Recognition of an ATP-cone domain by a helical minibinder

A site built largely from helices, with aliphatic and aromatic side chains exposed among amides and charges, poses a double problem. A partner has to cover the nonpolar surface while compensating the polar groups for the water it displaces. Such a site on the ATP-cone domain-containing protein of Culicoidibacter larvae was the target of a 94-residue minibinder. All structures and binding outcomes here were computed rather than measured.

Target sequence: MSLTVYYHEVIKRDGLRERFDVIKIVNAIQKAAWATGTELDYEVVQQKITAPIERAVTERAMQVEEIQDMVEVALMQEYPKVAKAYILYRDTRNRERAKREAAREQNR

Starting binder sequence: SENLSPEERKEVERINKKRLEIFNDLLKFWNEWKKSGYDKELARKYVKKYKKDVKKHLKPEDGKEILKLFVEDAKEVDEKKLRELLDIFEKEKV

Here is the predicted structure of the unmutated complex.
């Protein structure tokens, strides 16, 4: 099918748009759950975390950071240990991104 | 994507829902596989189910994308067992 597998876009930190793909959110939550030894109930994840985010992106264009904040709030309510690991992974990814940006500026 | 017909919009929504369902099933299986002591027959049964679900509901490209997203993070958890699972994916035919 020539249609995309997603319907909506999100706004990245650099202002560019990328496709919204809820699977990436679930995968990030699962990575954090693995790190904490937590077994997720995927129906809870869908109902309490990903479905609200999916509705929000249909209502307006959202920044990636807004979506990440929503995930963290919902995780703190449902899986606090997973939320902590998720936040730490997000911080790690942000630091690595900052290093790549700095290196690219130096090697231009 | 802003000018989708009602029929096109419904099909996109169906695809996205099915992609998510299949991805969640993959995560459930991965956790259950560990609990089983990495039973190879359980993995073969699951891989056949995965391939049938993708063939029935999605395009092959969707199945590859779902698996790629899973692989990139699962290898950090247990790369040896991930490689064993991927070998089963490669060998099983549907």
């Amino acid at each position: 099918m020539s249609l995309t597998v997603y319907y909506h876009e999100v706004i990245k930190r650099d202002g560019l748009r990328e496709r919204f793909d809820v699977i990436k959110i679930v995968n990030a939550i699962q990575k954090a759950a693995w790190a904490t030894g937590t077994e997720l109930d995927y129906e809870v994840v869908q109902q309490k975390i990903t479905a609200p985010i999916e509705r929000a992106v249909t209502e307006r264009a959202m920044q990636v950071e807004e979506i990440q904040d929503m995930v963290e709030v919902a995780l703190m309510q449902e899986y606090p240990k997973v939320a902590k690991a998720y936040i730490l992974y997000r911080d790690t990814r942000n630091r690595e991104r900052a290093k790549r940006e700095a290196a690219r500026e130096q090697n231009r | 994507s802003e000018n989708l017909s009602p029929e096109e919009r419904k099909e996109v929504e169906r695809i996205n829902k099915k992609r998510l369902e299949i991805f969640n099933d993959l995560l459930k299986f991965w956790n259950e596989w560990k609990k089983s002591g990495y039973d190879k027959e359980l993995a073969r049964k699951y891989v056949k189910k995965y391939k049938k679900d993708v063939k029935k509901h999605l395009k092959p490209e969707d199945g590859k994308e779902i698996l790629k997203l899973f692989v990139e993070d699962a290898k950090e958890v247990d790369e040896k067992k991930l490689r064993e699972l991927l070998d089963i994916f490669e060998k099983e035919k549907v």

In the starting model, the binder's first helix ran from the target's N-terminal residues, past its Ile23, to its Trp34 and Tyr42. The binder's third helix lay alongside, facing target Asn27 and Lys31. Each round altered the template, meaning the best design up to that point.

The first round made Ala74→Met in the third helix, and predicted binding was essentially unaltered. The alanine had only grazed target Trp34, whereas the longer methionine lay against it. The added contact brought no evident benefit, and the template was retained.

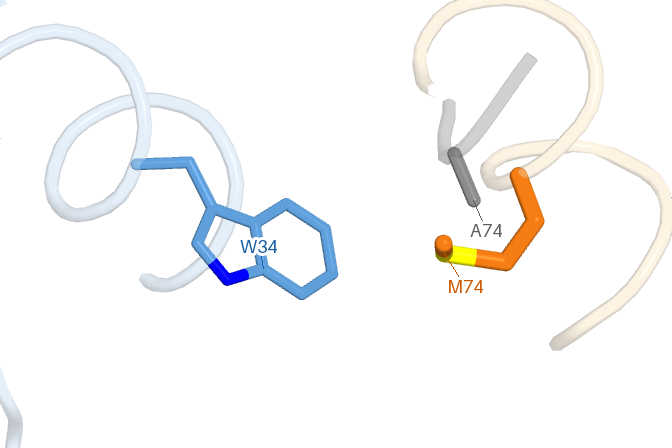
Ala74→Met beside target Trp34, with the old side chain in gray, the new one in orange and the target residue in blue. These views use one predicted model apiece and draw its polar contacts as dashes; some don't hold up in repeat predictions, and the text doesn't count them.

The outcome of Glu76→Arg/Val77→Ile, also in the third helix, was a predicted loss of binding. Isoleucine met target Trp34 as valine had, but arginine replaced a salt bridge to target Lys31 with two neighboring positive charges. The charge reversal was the likelier cause, although the changes were not separated. Neither was kept.

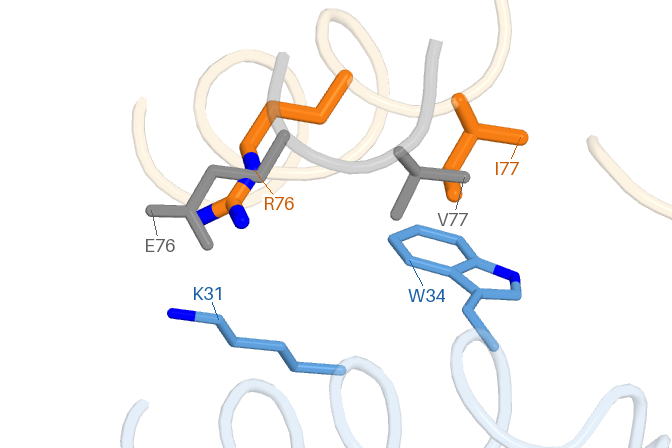
Glu76→Arg/Val77→Ile with target Lys31 and Trp34.

The Leu27→Gln variant, set against the template, was a far weaker binder by prediction and was discarded. Leu27, in the first helix, had rested among target Gln30, Trp34 and Tyr42; with glutamine, the binder could not be placed reliably. An amide is costly to strip of water and probably suited these aromatic surroundings poorly.

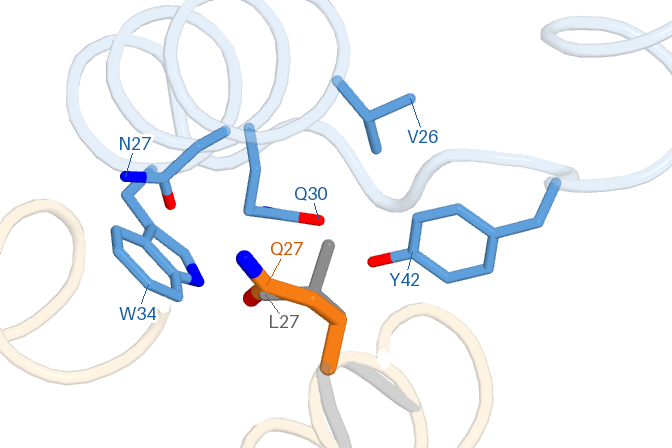
Leu27→Gln, overlaid on the earlier design's pose, with target Val26, Asn27, Gln30, Trp34 and Tyr42.

The Glu11→Lys variant, modelled in complex with the target, seemed a stronger binder and became the template. In the first helix, Glu11 had touched target Met1, while lysine found no lasting partner, and binder Val12 also lost its contact with target Leu3. The contacts did not explain the gain.

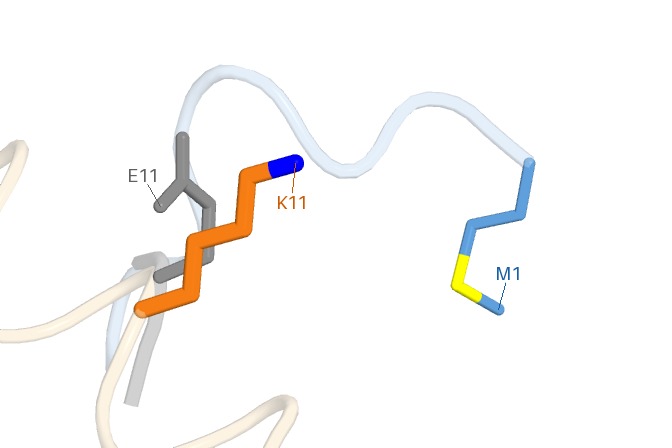
Glu11→Lys with target Met1.

With Glu8→His/Leu27→Phe, both in the first helix, computed engagement of the target waned sharply, and the pair was dropped. Histidine reached target Leu3 and Tyr6 from a previously unengaged position. Phenylalanine held target Gln30 and Trp34 but lost Tyr42, while binder Leu20 moved from target Val22 to Val26. The larger ring may have disturbed the seating of the helix, though histidine could have contributed.

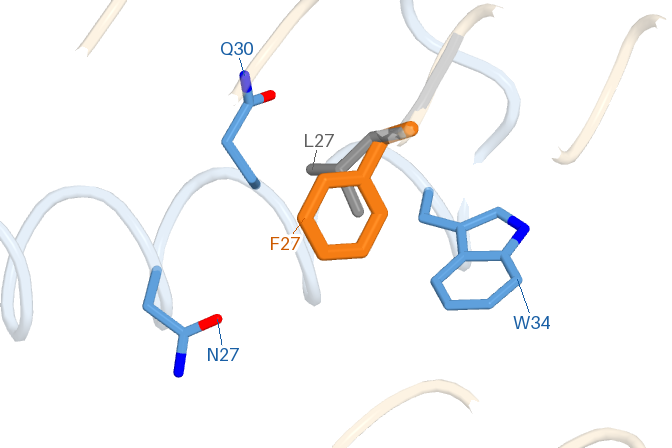
Leu27→Phe, with the old binder overlaid on the new pose, beside target Asn27, Gln30 and Trp34.

Following Asn24→Leu/Leu69→Glu, predicted binding was enhanced, and both changes entered the template. In the first helix, Asn24 had only brushed target Val26 and Tyr42, whereas leucine settled against target Tyr42 and Gln46. In the third, Leu69 had offered a contact with target Lys24 and a backbone hydrogen bond to target Asn27. Glutamate preserved both, adding a salt bridge to that lysine, another hydrogen bond to the asparagine, and packing against target Ile23 and Asn27. Each new side chain appeared better matched to its neighbors, so the gain could have come from either or both.

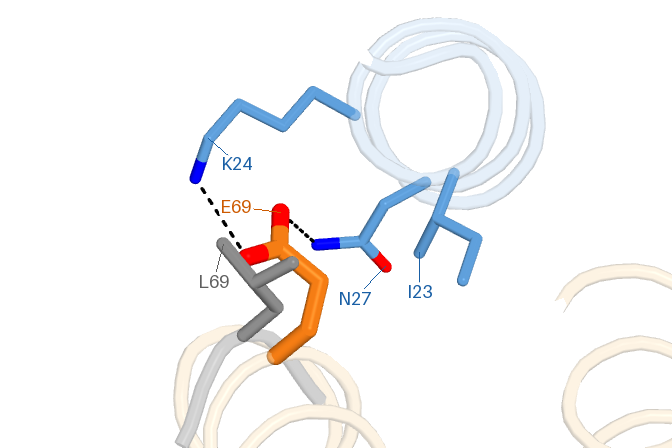
Leu69→Glu with target Ile23, Lys24 and Asn27.

The outcome of Arg9→Lys, early in the first helix, was no real change in modelled binding, and the template stood. Both cationic side chains merely skimmed target Thr58. Elsewhere, binder Val12, Leu20 and Ile66 gained contacts with target His8, Val26 and Ile23 respectively, while binder Trp30 left target Trp34, with no evident net effect.

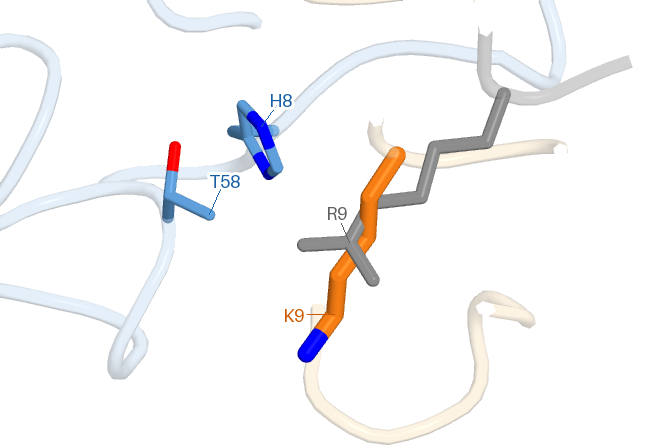
Arg9→Lys with target His8 and Thr58.

Set against the template, Arg19→Gln/Glu69→Gln was predicted to bind more weakly and was not adopted. Binder Arg19 had lain against target Ile23, which glutamine scarcely reached. Gln69 kept only glancing contacts in place of the salt bridge to target Lys24 and the hydrogen bonds to target Asn27, and binder Leu24 lost target Gln46. The result was consistent with a role for the carboxylate, without isolating it.

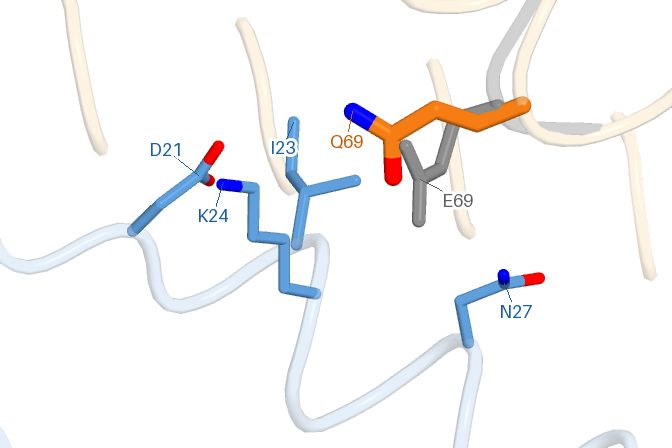
Glu69→Gln with target Asp21, Ile23, Lys24 and Asn27.

Modelled with the target, Asn31→Ala/Ile66→Ala appeared a much weaker binder and was set aside. Asn31 in the first helix had hydrogen-bonded to target Tyr42, and Ile66 in the third had lightly touched target Ile23. Neither alanine held a contact. The binder shifted, and its Glu69 lost the salt bridge to target Lys24, along with its packing and backbone hydrogen bond to target Asn27. One or both original side chains may therefore have helped to position the helices.

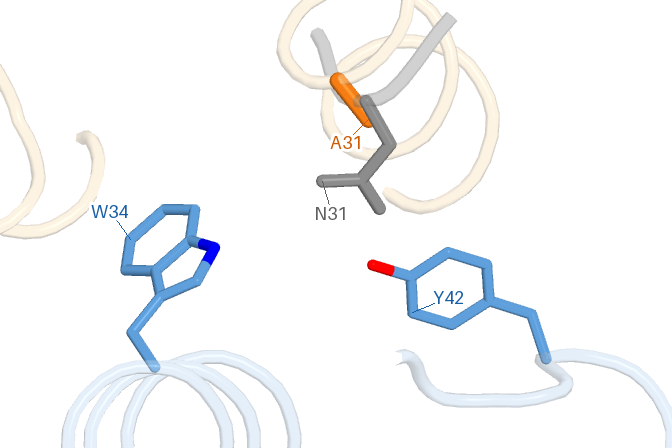
Asn31→Ala with target Trp34 and Tyr42.

Predicted engagement by Asn16→Leu/Glu65→Tyr persisted about unchanged, and the template stayed. Binder position 16 remained at the fringe of target Tyr6. In the third helix, tyrosine replaced an unengaged glutamate, hydrogen-bonded to target Asp21 and lay against that residue and target Ile23. Binder Glu69 meanwhile lost its packing with target Asn27, which perhaps offset the additions.

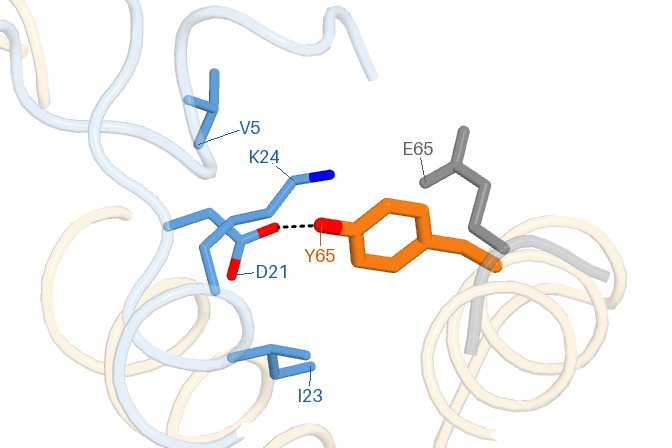
Glu65→Tyr with target Val5, Asp21, Ile23 and Lys24.

Following Phe23→Trp in the first helix, predicted binding was greatly reduced, and phenylalanine was retained. Its ring had fitted against target Ile23, Val26 and Asn27, whereas the variant yielded no dependable bound arrangement. The indole was plausibly too large for that space.

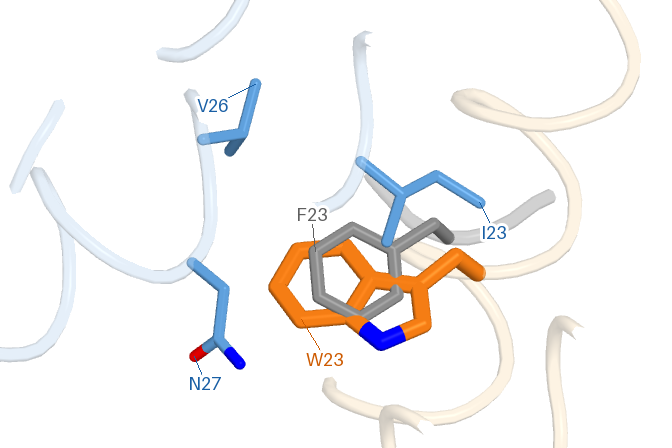
Phe23→Trp with target Ile23, Val26 and Asn27.

Lys11→Met produced no real change in computed binding, so lysine remained. It had lacked a stable partner, and methionine only brushed target Leu3. Because a neutral residue served about equally well, the earlier gain here may have owed more to removing glutamate than to adding a positive charge.

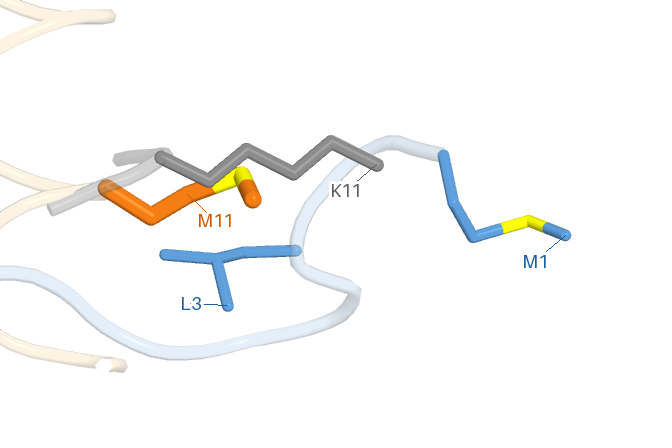
Lys11→Met with target Met1 and Leu3.

The Leu27→Phe variant, now made alone, was a weaker predicted binder than the template and was not kept. The ring met target Gln30, Trp34 and Tyr42 as leucine had, and binder Leu24 and Asn31 gained contacts with target Val26 and Glu39 respectively. However, binder Glu69 lost its packing and backbone hydrogen bond to target Asn27. Accommodating extra bulk on the first helix may have compromised the fit of the third.

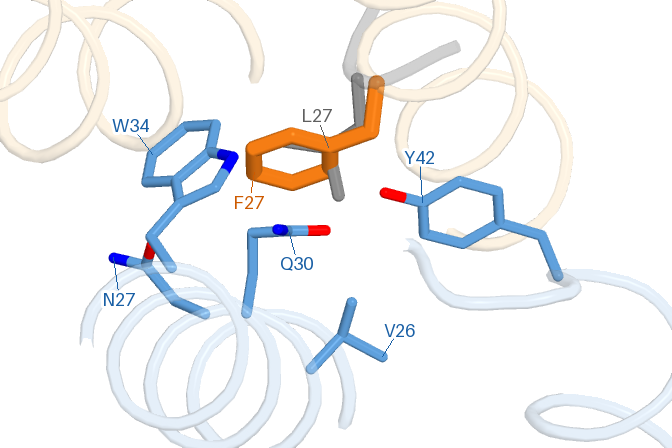
Leu27→Phe with target Val26, Asn27, Gln30, Trp34 and Tyr42.

In the modelled complex, Asp73→Met seemed no different as a binder, and the template stood. This third-helix aspartate had hydrogen-bonded to target Asn27 and rested against it and target Lys31. Methionine gave up the bond but extended the packing to target Gln30 and Trp34. Binder Leu27 and Glu69 lost packing with target Trp34 and Asn27 respectively, suggesting a roughly even exchange.

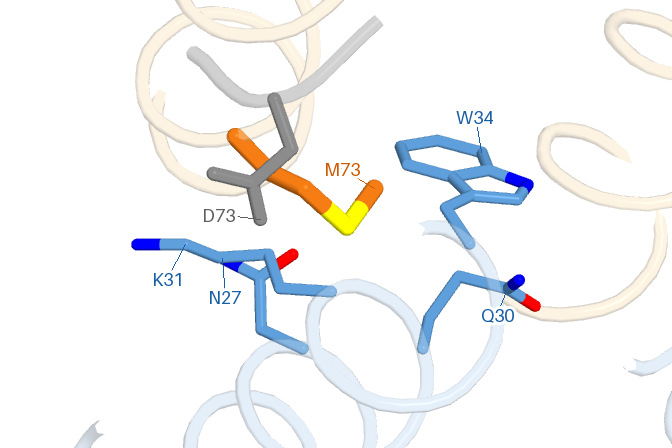
Asp73→Met with target Asn27, Gln30, Lys31 and Trp34.

With Asp73→Ser/Asp78→Gly, predicted engagement intensified, and both changes were carried forward. Serine preserved the hydrogen bond to target Asn27 and the contact with target Lys31, while its other packing moved from the asparagine to target Trp34. Binder position 78, in a loop, held no lasting contact before or after. A small hydroxyl may have been cheaper to bury than a carboxylate, or glycine may have eased the loop; the round could not distinguish these.

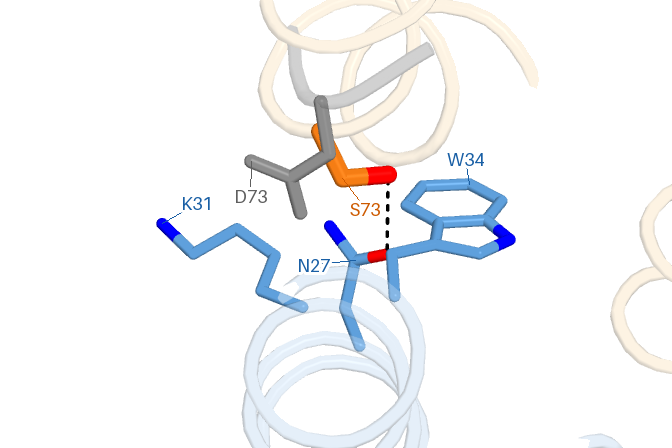
Asp73→Ser with target Asn27, Lys31 and Trp34.

The outcome of Leu27→Val/Lys28→Trp was a large predicted loss of binding, and the pair was rejected. The shorter, β-branched valine retained target Gln30 but reached neither Trp34 nor Tyr42, and tryptophan lost the lysine's contact with that tyrosine. The binder moved, parting its Leu24 from target Gln46 and breaking the hydrogen bond from its Asn31 to target Tyr42. Together the changes apparently undid much of the fit around the tyrosine.

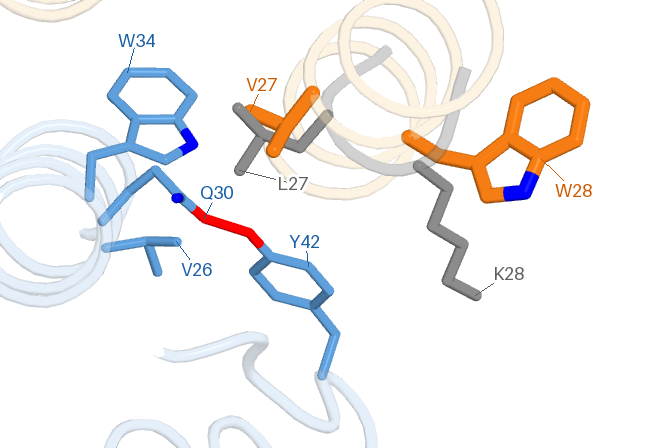
Leu27→Val/Lys28→Trp with target Val26, Gln30, Trp34 and Tyr42.

The Arg9→Lys/Lys34→Glu variant was computed to be about equivalent to the template and did not replace it. Neither first-helix position had been steadily engaged, and afterwards Lys9 only grazed target His8 and Thr58 while Glu34 stayed free. Binder Lys11, Val12 and Ile66 picked up target Tyr6, His8 and Ile23 respectively, possibly balancing the lost hydrogen bond between binder Asn31 and target Tyr42.

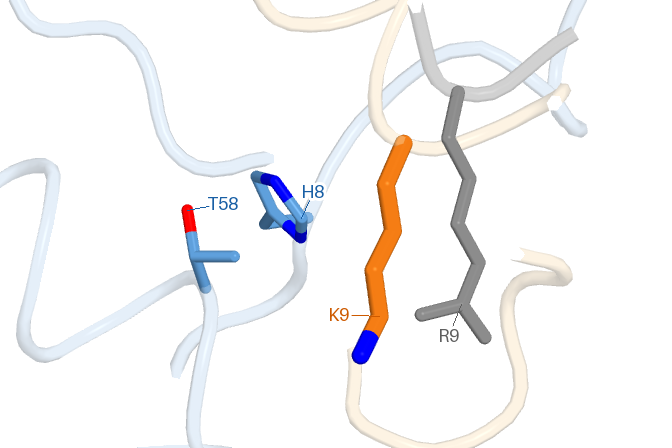
Arg9→Lys with target His8 and Thr58.

The Leu27→Ala variant, as modelled, seemed a far weaker binder, and leucine was retained. The methyl group still touched target Tyr42 but no longer met Gln30 or Trp34, and binder Asn31 lost its hydrogen bond to the tyrosine. Alanine probably left unfilled the space that leucine had occupied.

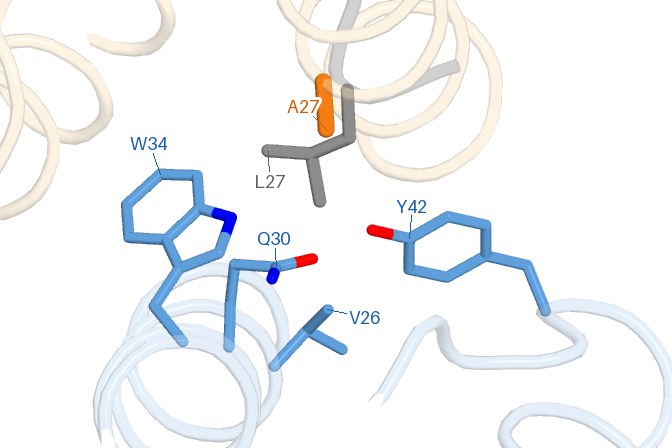
Leu27→Ala with target Val26, Gln30, Trp34 and Tyr42.

The best design overall carried Glu11→Lys/Asn24→Leu/Leu69→Glu/Asp73→Ser/Asp78→Gly. It was predicted to bind far better than the starting design, and its interface was modelled with confidence.

Final binder sequence: SENLSPEERKKVERINKKRLEIFLDLLKFWNEWKKSGYDKELARKYVKKYKKDVKKHLKPEDGKEILKEFVESAKEVGEKKLRELLDIFEKEKV

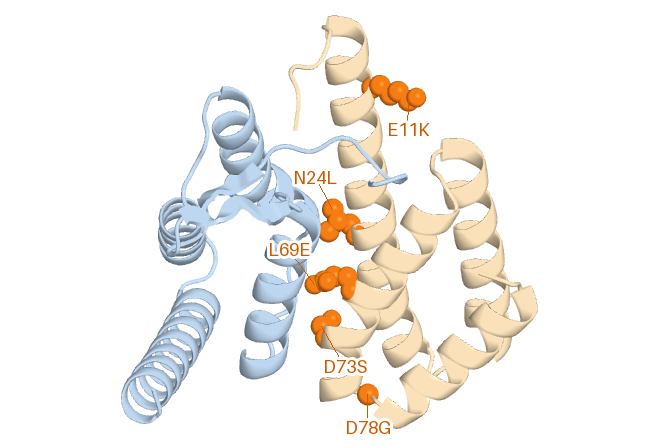
The whole final complex, with the target in pale blue, the binder in pale orange and the side chains that differ from the start as orange spheres.

The predictions favored a closely sized nonpolar center on the binder's first helix: phenylalanine at 23 against target Ile23, Val26 and Asn27, and leucine at 27 among target Gln30, Trp34 and Tyr42. Around this center, binder Leu24, Lys28 and the hydrogen-bonding Asn31 gathered at target Tyr42, while binder Trp30 and Val77 covered target Trp34. Salt bridges from binder Arg19 and Lys35 to target Asp21 and Glu39 flanked the patch.

On the third helix, the favored design met polar groups with polar groups, placing glutamate at 69 toward target Lys24 and Asn27 and serine at 73 toward the same asparagine. Each arrived with a second change, so their separate worth remained uncertain. At binder position 11, lysine or methionine appeared preferable to glutamate, whereas extra packing from positions 65, 73 and 74 brought no clear gain.

The predictions argued against tryptophan at binder position 23 and against a polar, smaller or aromatic replacement for Leu27. On the less direct evidence of paired changes, they also disfavored trimming binder Asn31 and Ile66, neutralizing binder Arg19 and Glu69, and setting a positive charge beside target Lys31.